# Lecture Notes: Designing a Helical Binder for a YbhB/YbcL Family Protein

The target is a bacterial YbhB/YbcL family Raf kinase inhibitor-like protein. Its binding site poses a mixed chemical problem. Greasy and aromatic side chains lie close to polar groups and exposed backbone, and a proline-rich loop forms one border. A binder must cover the nonpolar surface without leaving the polar groups unsatisfied. The binder here is an 88-residue helical miniprotein. Every structure and outcome below was computed, not measured, so each claim about binding is a prediction drawn from models.

Target sequence: MKLTSRAFDDRGQIPARYTRDGENVAPPLAWEDVPDGTAELAVVFECTTPTAQPPFTQWLLYGIDPTRRELPEGLGHKRDPDEPPEALHGTNSMGNVGYDGPLGSTGKRVSYVFRLLALDQPLGLEAAVHRDAFDESTRGHILAEAELGCTYDRPPV

Starting binder sequence: MSERERRRALEIERKAKIVARIFKEAGIEVMPEYILAIVLNFLAGNEEQIRNLLRAVFKSLLKQGKVSPENFEREKNELFERIMRELR

Predicted complex (target, then binder):
């Protein structure tokens, strides 16, 4: 399974448009090689800087139809995305339901990852779940995972 | 960038240095996202979300054995009060 974006290269710098310094909306995503037996797709966006602390979750999107191969750019804080209409947003670590782009650190490159999960059964979750409930529901049900890395170096003032 | 936008960016940067120093003095390692998330929620007046962010940090400290269950709420609240005091 492979995850890409037309907006940036894997482990490349994410455009400021998709960060809190810009429009703060999700970038476009595309994928291929979804396993047979996939019943649901989910996307997690998180900060990956190594630490013993819990992940900082930027975005949880789940309930995606397994026949989909892309997400449009522009998903934000709406509980019910316009596309894909079947999907639901979880609650991110900023406390918002939806996408919050990289915050970063001035003068330091911070790393993030988009994860696409192929799940062998529907999660059955409501909107606005927190990361812990999401993780619990996925445990033991992940058929495949794909990663797309990015970085953000917040410009100095 | 407008002068108003520049003044706001400098304020965020100054407050981020304060929060980073508070965590460092407390011996708590955090991801950079936590620091700016606290500052942005402070500027938005969202105290409840700052408490939620600190709870997540302290749950991790508990799992590492760096805070005891009996001291969890007290130490978390002391750090919260210090952050709020120094950001004001």
């Amino acid at each position: 399974m492979k995850l890409t974006s037309r907006a940036f290269d894997d482990r490349g710098q994410i455009p400021a448009r998709y960060t809190r310094d810009g429009e703060n909306v999700a970038p476009p995503l595309a994928w291929e090689d979804v396993p047979d037996g996939t019943a649901e797709l989910a996307v997690v966006f998180e900060c990956t800087t190594p630490t013993a602390q819990p992940p900082f979750t930027q975005w949880l999107l789940y309930g995606i139809d397994p026949t989909r191969r892309e997400l449009p750019e522009g998903l934000g804080h709406k509980r019910d995305p316009d596309e894909p209409p079947e999907a639901l947003h979880g609650t991110n670590s900023m406390g918002n339901v939806g996408y919050d782009g990289p915050l970063g650190s001035t003068g330091k490159r911070v790393s993030y990852v988009f994860r696409l999960l192929a799940l062998d059964q529907p999660l059955g979750l409501e909107a606005a779940v927190h990361r812990d409930a999401f993780d619990e529901s996925t445990r033991g049900h992940i058929l495949a995972e794909a990663e797309l890395g990015c970085t953000y170096d917040r410009p100095p003032v | 960038m407008s002068e108003r936008e520049r003044r706001r960016a400098l304020e965020i940067e100054r407050k981020a240095k304060i929060v980073a120093r508070i965590f460092k003095e407390a011996g708590i390692e955090v991801m950079p996202e936590y620091i700016l998330a606290i500052v942005l929620n402070f500027l938005a007046g969202n105290e409840e979300q700052i408490r939620n962010l600190l709870r997540a940090v302290f749950k991790s400290l508990l799992k590492q054995g760096k805070v005891s269950p009996e001291n969890f709420e007290r130490e978390k609240n002391e750090l919260f009060e210090r952050i709020m005091r120094e950001l004001r």

In the starting model, the binder's helix 2 crossed the middle of the site. Its E33 reached the target's C47, F56, L103, G104 and Y112, while L36 and L40 covered L103 and its surroundings. The loop before helix 2 met the target's Q53–F56 stretch, helix 1 touched V157, and helix 3 reached A52, Q53, S93, M94 and G95.

## Helix 2 facing F56

The first round combined Y34R + Q64R, and the pair was predicted to bind worse than the starting design, which remained the running best. Y34, in helix 2, had lain against the target's F56. R34 kept that contact and added a hydrogen bond to the backbone of P54, while R64, in helix 3, settled against A52. One inference is that a charged, flexible arginine replaces an aromatic ring poorly beside F56, but the two substitutions were not separated.

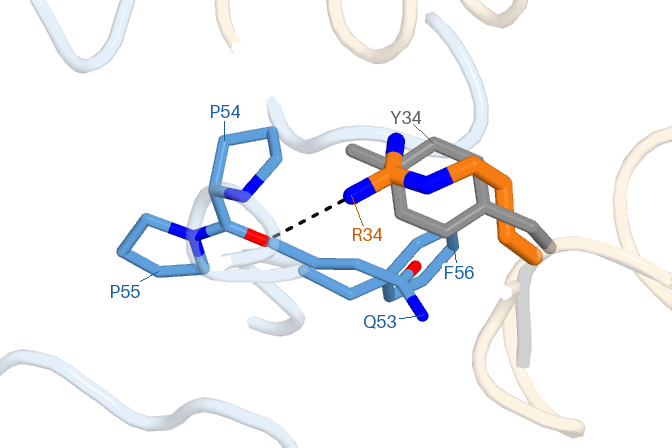
Close-up of Y34R near the target's Q53, P54, P55 and F56, with the old side chain gray, the new one orange and the target's residues blue. Dashes in these pictures mark polar contacts in a single prediction; only those that persist from model to model count as bonds in the text.

The next round tried A37F alone, and predicted affinity was far lower, so the running best did not change. A37 is a small helix 2 residue that touched the target's F56. F37 touched both F56 and M94, yet elsewhere the binder's Q49 lost its hydrogen bond to the backbone of S93 and its contact with M94. The likely reason is size: the bulky ring seems to have cost the neighboring contacts more than it added.

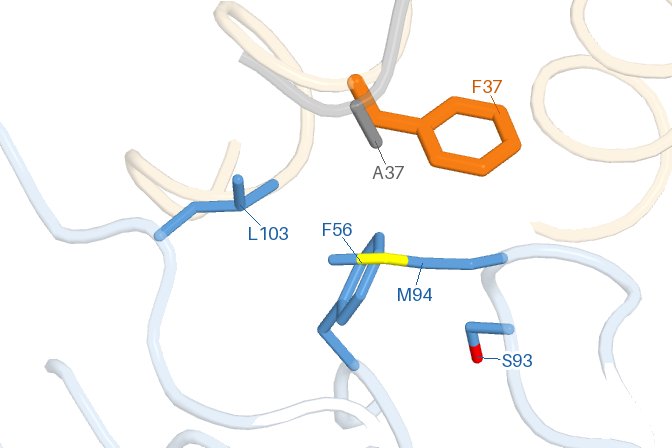
Close-up of A37F with the target's F56, S93, M94 and L103.

## The binder loop and the start of helix 2

M31I + A56M came next and was predicted to be neutral, so neither substitution was carried forward. M31 sits in the loop before helix 2, where it touched the target's C47, P55 and F56. I31 kept C47 and P55 but exchanged F56 for Q53. In helix 3, A56 had made only slight contact with P54, whereas M56 reached S93. Swapping one nonpolar side chain for another at position 31 plausibly changed little, though the pairing leaves each separate effect unknown.

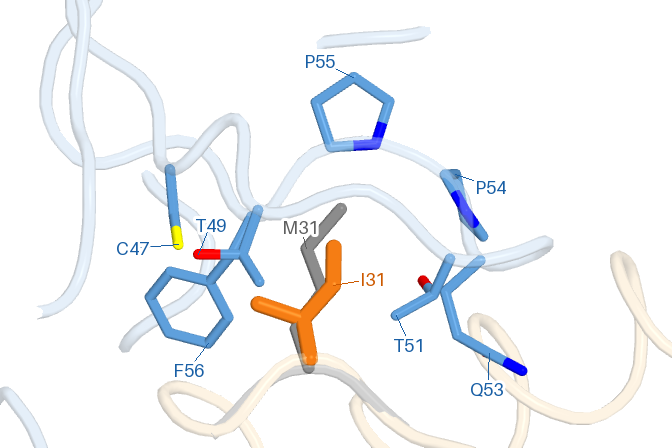
Close-up of M31I with the target's C47, T49, T51, Q53, P54, P55 and F56.

E29D + A37P followed, and this pair was expected to reduce affinity greatly; the starting design was still the running best. D29 preserved the loop's backbone hydrogen bond to the target's Q53. P37 touched F56, M94 and L103, more than A37 had, but the binder's P32 lost V110 and its L40 lost R20. Proline commonly disturbs a helix when placed within one, which may explain the result, although E29D cannot be formally excluded.

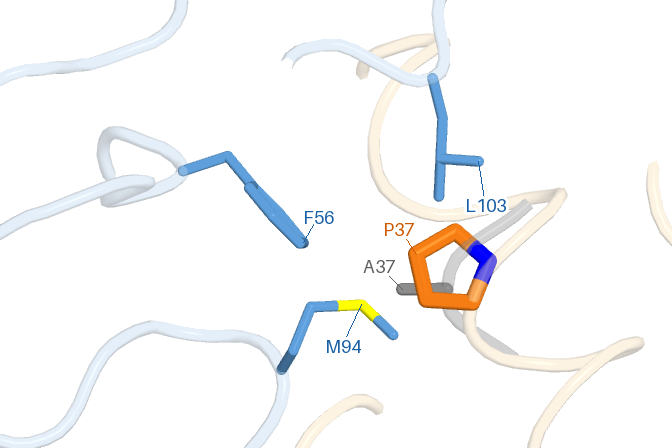
Close-up of A37P with the target's F56, M94 and L103.

## Position 33 and the polar pocket

The next substitution, E33D, was predicted to be beneficial and became the new running best. E33 had touched the target's C47, F56, L103 and Y112, with hydrogen bonds to Y112 and to the backbone of L103 and G104. D33 kept all of these and added a hydrogen bond to Q58. Elsewhere, the binder's K59 gained a salt bridge with D132. The shorter acid, carrying the same charge, appears to suit this polar pocket better.

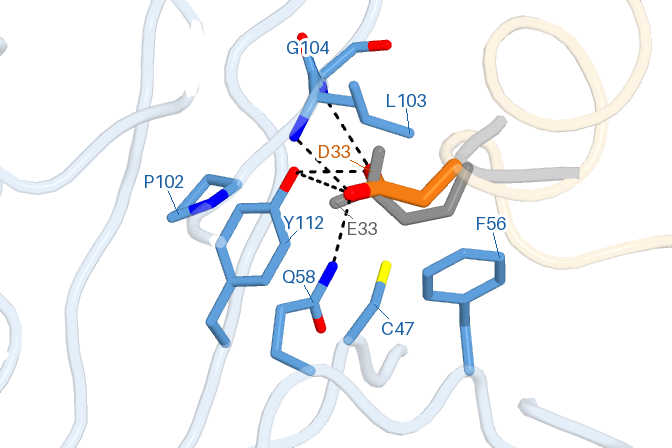
Close-up of E33D with the target's C47, F56, Q58, P102, L103, G104 and Y112.

E13I + D33V was then tested on that design and was predicted to be strongly deleterious, so D33 and E13 both stayed. V33 kept only F56 and lost every hydrogen bond D33 had made. In helix 1, E13 had bonded to the target's T106 and formed a salt bridge with R154; I13 held no lasting contact. The whole binder also moved, losing V157. Both changes replaced an acid with a nonpolar side chain, a plausible cause of harm, but the round cannot divide the blame.

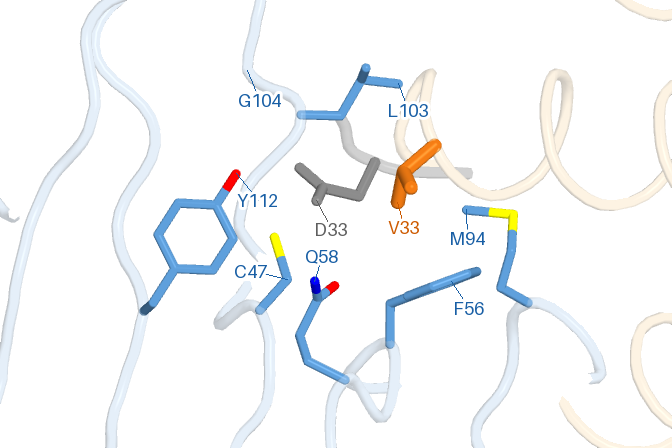
Close-up of D33V with the target's C47, F56, Q58, M94, L103, G104 and Y112.

D33L, made alone, gave a cleaner test of the pocket. It too was predicted to bind far worse, and the running best held. L33 still touched the target's C47, F56 and L103, but the hydrogen bonds to Q58, Y112 and the backbone of L103 and G104 were gone. Helix 1 also lost V157 and the bond from E13 to T106. The inference is that leucine's nonpolar side chain cannot satisfy the polar groups that aspartate had engaged.

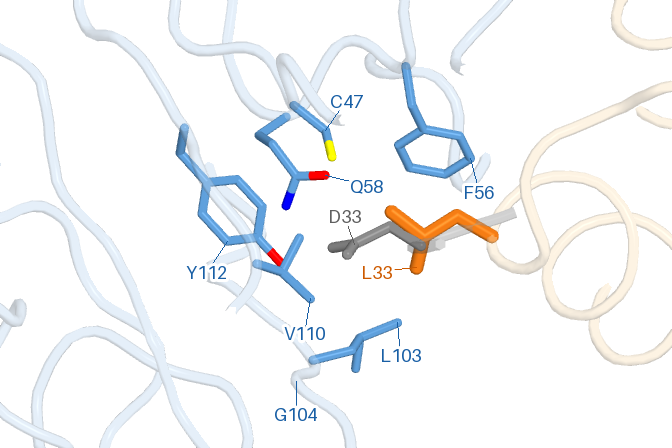
Close-up of D33L with the target's C47, F56, Q58, L103, G104, V110 and Y112.

## Either side of the pocket: positions 32 and 40

P32R was predicted to be very harmful, leaving the running best as it was. P32, at the start of helix 2, had rested against the target's V110. R32 instead formed a hydrogen bond to the backbone of G104, but came close to R154. Helix 1 lost its V157 contacts and the E13 bond to T106. Repulsion between the two positively charged arginines is a reasonable explanation.

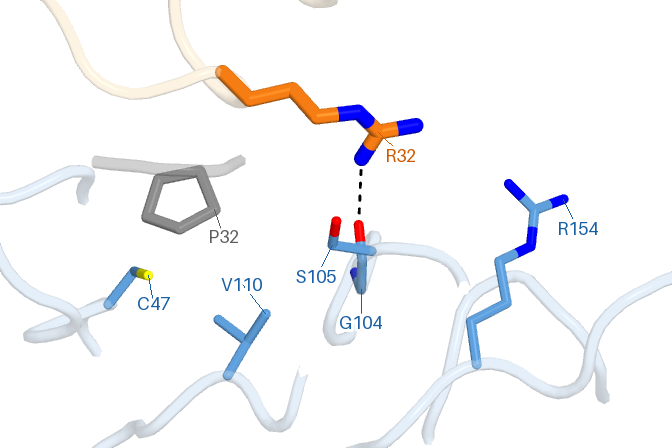
Close-up of P32R with the target's C47, G104, S105, V110 and R154.

For L40T, predicted affinity was again far lower, and L40 was retained. L40 had covered the target's M94 from helix 2; T40 made only faint contact there. The binder's E13 also lost its hydrogen bond to T106 and its salt bridge with R154. A smaller, more polar side chain probably covers M94 less well, though the contacts do not show why distant E13 was affected.

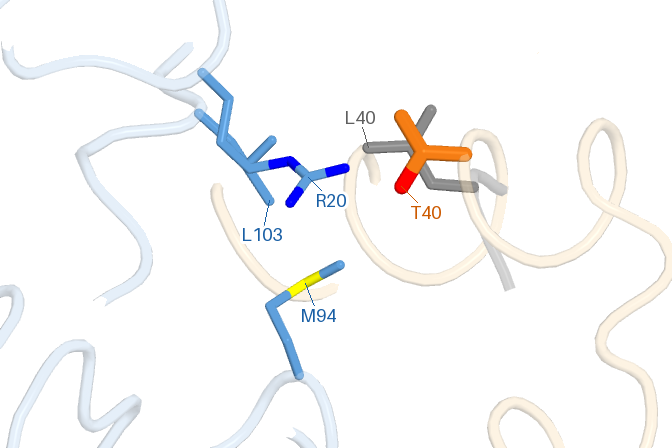
Close-up of L40T with the target's R20, M94 and L103.

## The binder loop against the proline-rich stretch

M31P was predicted to be helpful, and it joined E33D in the new running best. In this background M31 had touched the target's C47, T48, T49, A52, P54, P55 and F56. P31 kept most of that surface, giving up T49 and F56 while gaining Q53, and the binder's Y34 now met P55. Proline is compact, nonpolar and rigid, which may suit a loop position like this one; the contact list alone does not settle the matter.

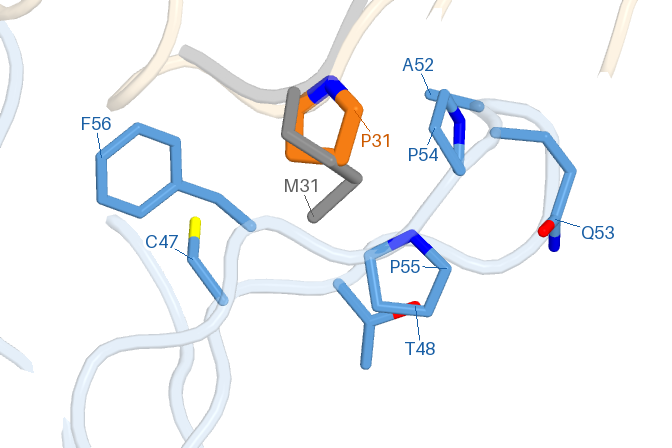
Close-up of M31P with the target's C47, T48, A52, Q53, P54, P55 and F56.

Two positions earlier, E29K was predicted to be neutral and was not adopted. E29 had bonded to the target's T51 and touched A52. K29 kept A52 but lost the T51 bond, while a backbone-to-backbone hydrogen bond with Q53 appeared. That exchange may explain the even result, and it suggests that side-chain charge matters little here.

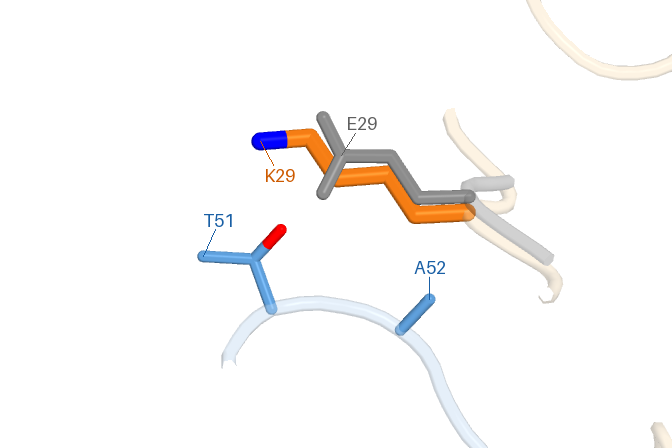
Close-up of E29K with the target's T51 and A52.

## Helix 2 beside L103 and R154

L36Q + L43V was predicted to bind worse, and the running best was unchanged. L36 had lain against the target's L103 and R154. Q36 still touched L103 and made a hydrogen bond to R154, but the binder's E29 lost T51 and P31 lost T48 and A52. Residue 43 had no lasting target contact before or after. Perhaps a polar side chain is a poor trade for leucine against L103, though this pair alone cannot prove it.

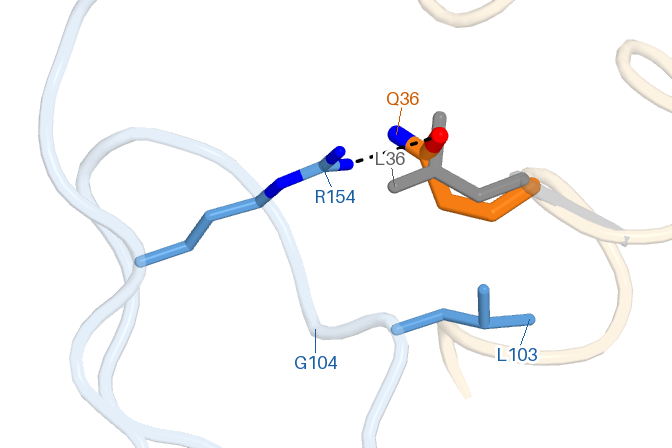
Close-up of L36Q with the target's L103, G104 and R154.

Y34F + L40M was expected to reduce affinity sharply, so Y34 and L40 remained. F34 kept the target's P54 and F56 but lost P55, along with the hydrogen bond Y34 had made to its backbone. M40 touched M94 and L103 more firmly than L40 had. Loss of tyrosine's polar hydroxyl is one plausible cause, but the substitutions were not tested separately.

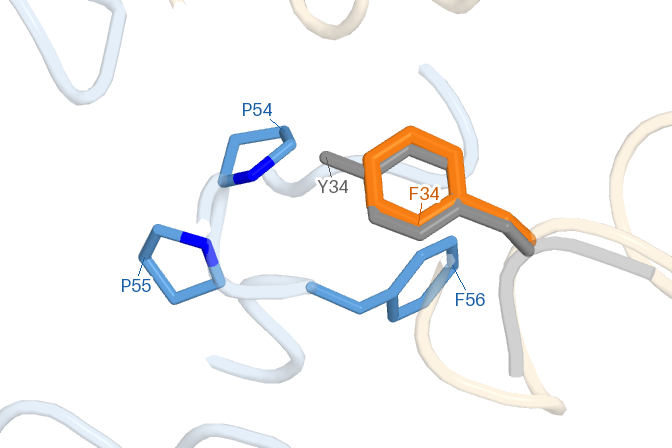
Close-up of Y34F with the target's P54, P55 and F56.

L36Q then appeared by itself and was still predicted to be harmful; L36 stayed. The new hydrogen bond to the target's R154 was present again, but the binder's E13 lost its salt bridge with that same arginine. This isolates a cost to glutamine at position 36, perhaps because its polar side chain competes for R154 while covering L103 less favorably.

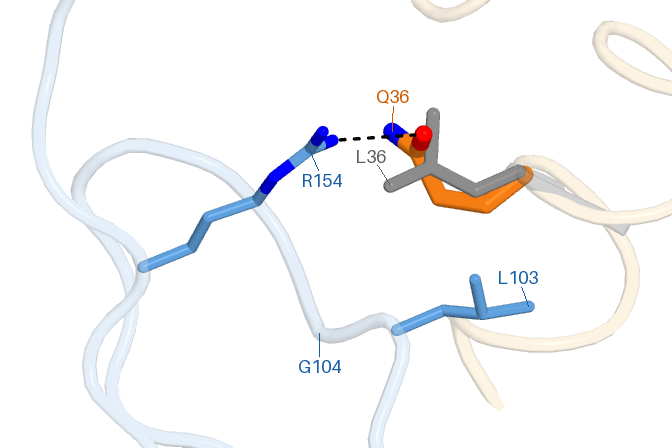
Close-up of L36Q, made alone, with the target's L103, G104 and R154.

L36W + Q64K was predicted to bind far worse, and neither substitution was kept. W36 held on to the target's L103 and R154 and added a hydrogen bond to the backbone of G104. K64 made only marginal contact, much as Q64 had. Meanwhile, E13 lost its salt bridge with R154, and E29 lost T51 and A52. Tryptophan's bulk may have disturbed these neighbors, although the pair leaves some doubt.

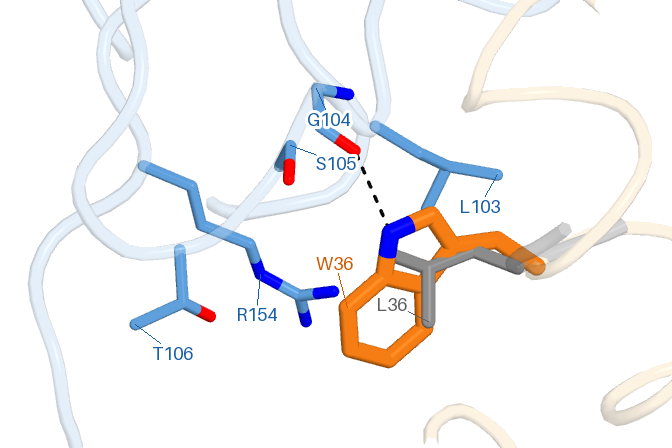
Close-up of L36W with the target's L103, G104, S105, T106 and R154.

## The edges: V157 and M94

L10E + N41L was predicted to be beneficial, and both substitutions entered the running best. L10, in helix 1, had lain against the target's V157, while E10 hardly met it. N41, in helix 2, had only grazed M94, whereas L41 covered it, and the binder's L53 gained F56. Nonpolar contact between L41 and M94 is a plausible benefit, but no variant separated the two changes.

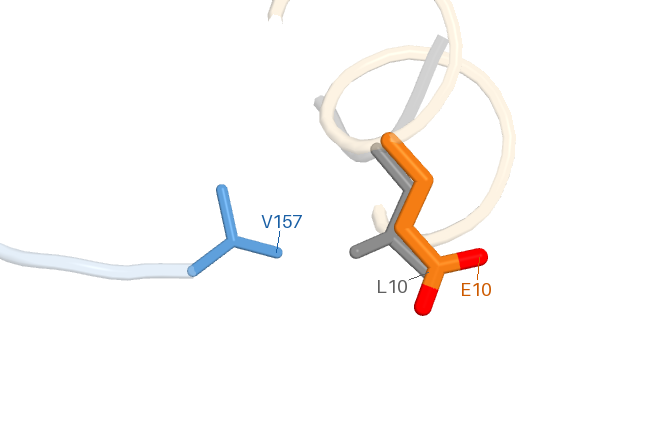
Close-up of L10E with the target's V157.

## Positions 36 and 37 together

L36M + A37H was predicted to be strongly deleterious, so the running best stood. M36 kept the target's L103 but lost R154. H37 touched F56, M94 and L103, where A37 had touched F56 alone. The binder's E13 lost its salt bridge with R154, and Y34 lost its hydrogen bond to the backbone of P54. Histidine's larger size may crowd position 37, but M36 could share responsibility.

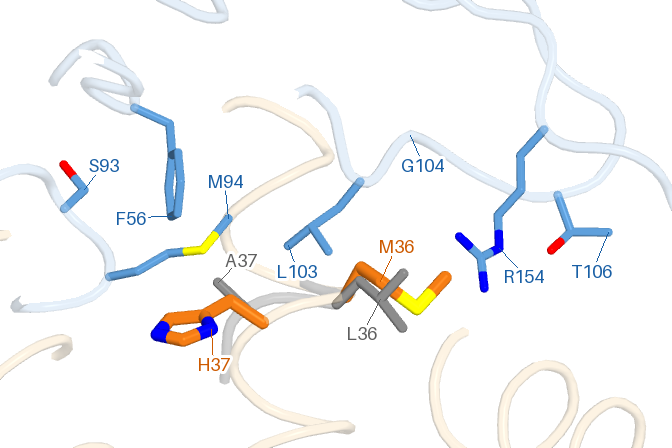
Close-up of A37H and L36M with the target's F56, S93, M94, L103, G104, T106 and R154.

L36V + A37K was likewise predicted to bind far worse, and L36 and A37 were retained. The model could not place V36 or K37 reliably, so their contacts cannot explain the result. A long, charged lysine in place of a small alanine is a possible problem, but only a tentative one.

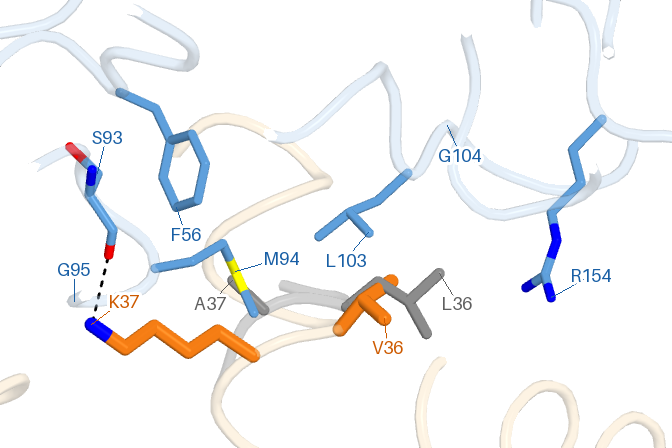
Close-up of A37K and L36V with the target's F56, S93, M94, G95, L103, G104 and R154.

## The assembled interface

The overall best design carried L10E, M31P, E33D and N41L, and its predicted affinity was far higher than that of the starting design. The model placed its interface with confidence.

Final binder sequence: MSERERRRAEEIERKAKIVARIFKEAGIEVPPDYILAIVLLFLAGNEEQIRNLLRAVFKSLLKQGKVSPENFEREKNELFERIMRELR

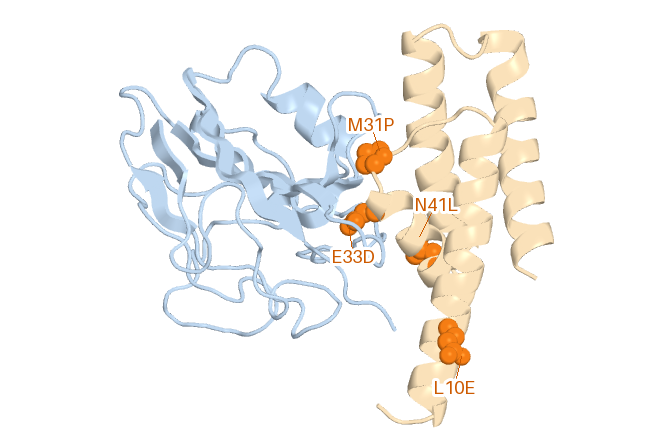
The whole final complex, with the target pale blue, the binder pale orange, and the side chains that differ from the start shown as orange spheres.

## What this target wants from a binder

The predictions favor an acid at binder position 33, and the shorter aspartate over glutamate. It meets the target's Q58, Y112 and the backbone of L103 and G104; leucine alone was far worse, and valine failed in a pair. Around it, they favor proline at 32, where arginine came near R154, and leucine at 40, where threonine was far worse.

At position 36, leucine is favored against L103 and R154. Glutamine was worse by itself, while tryptophan, methionine and valine did poorly in pairs. Position 37 appears to want a small alanine beside F56: phenylalanine was harmful alone, and proline, histidine and lysine came in losing pairs. Tyrosine at 34 looks worth keeping for its contacts with P54, P55 and F56, though its replacements were never tested alone.

In the loop, proline at 31 is favored against the proline-rich stretch, while position 29 tolerated either charge. E13 is worth preserving for T106 and R154, with the caution that its only replacement came alongside D33V. Leucine at 41 may help cover M94, but its benefit is not separable from that of L10E.

The broader lesson is that added contacts did not guarantee a better prediction. What to avoid is bulk at 37, a nonpolar side chain at 33, and positive charge near R154 at 32.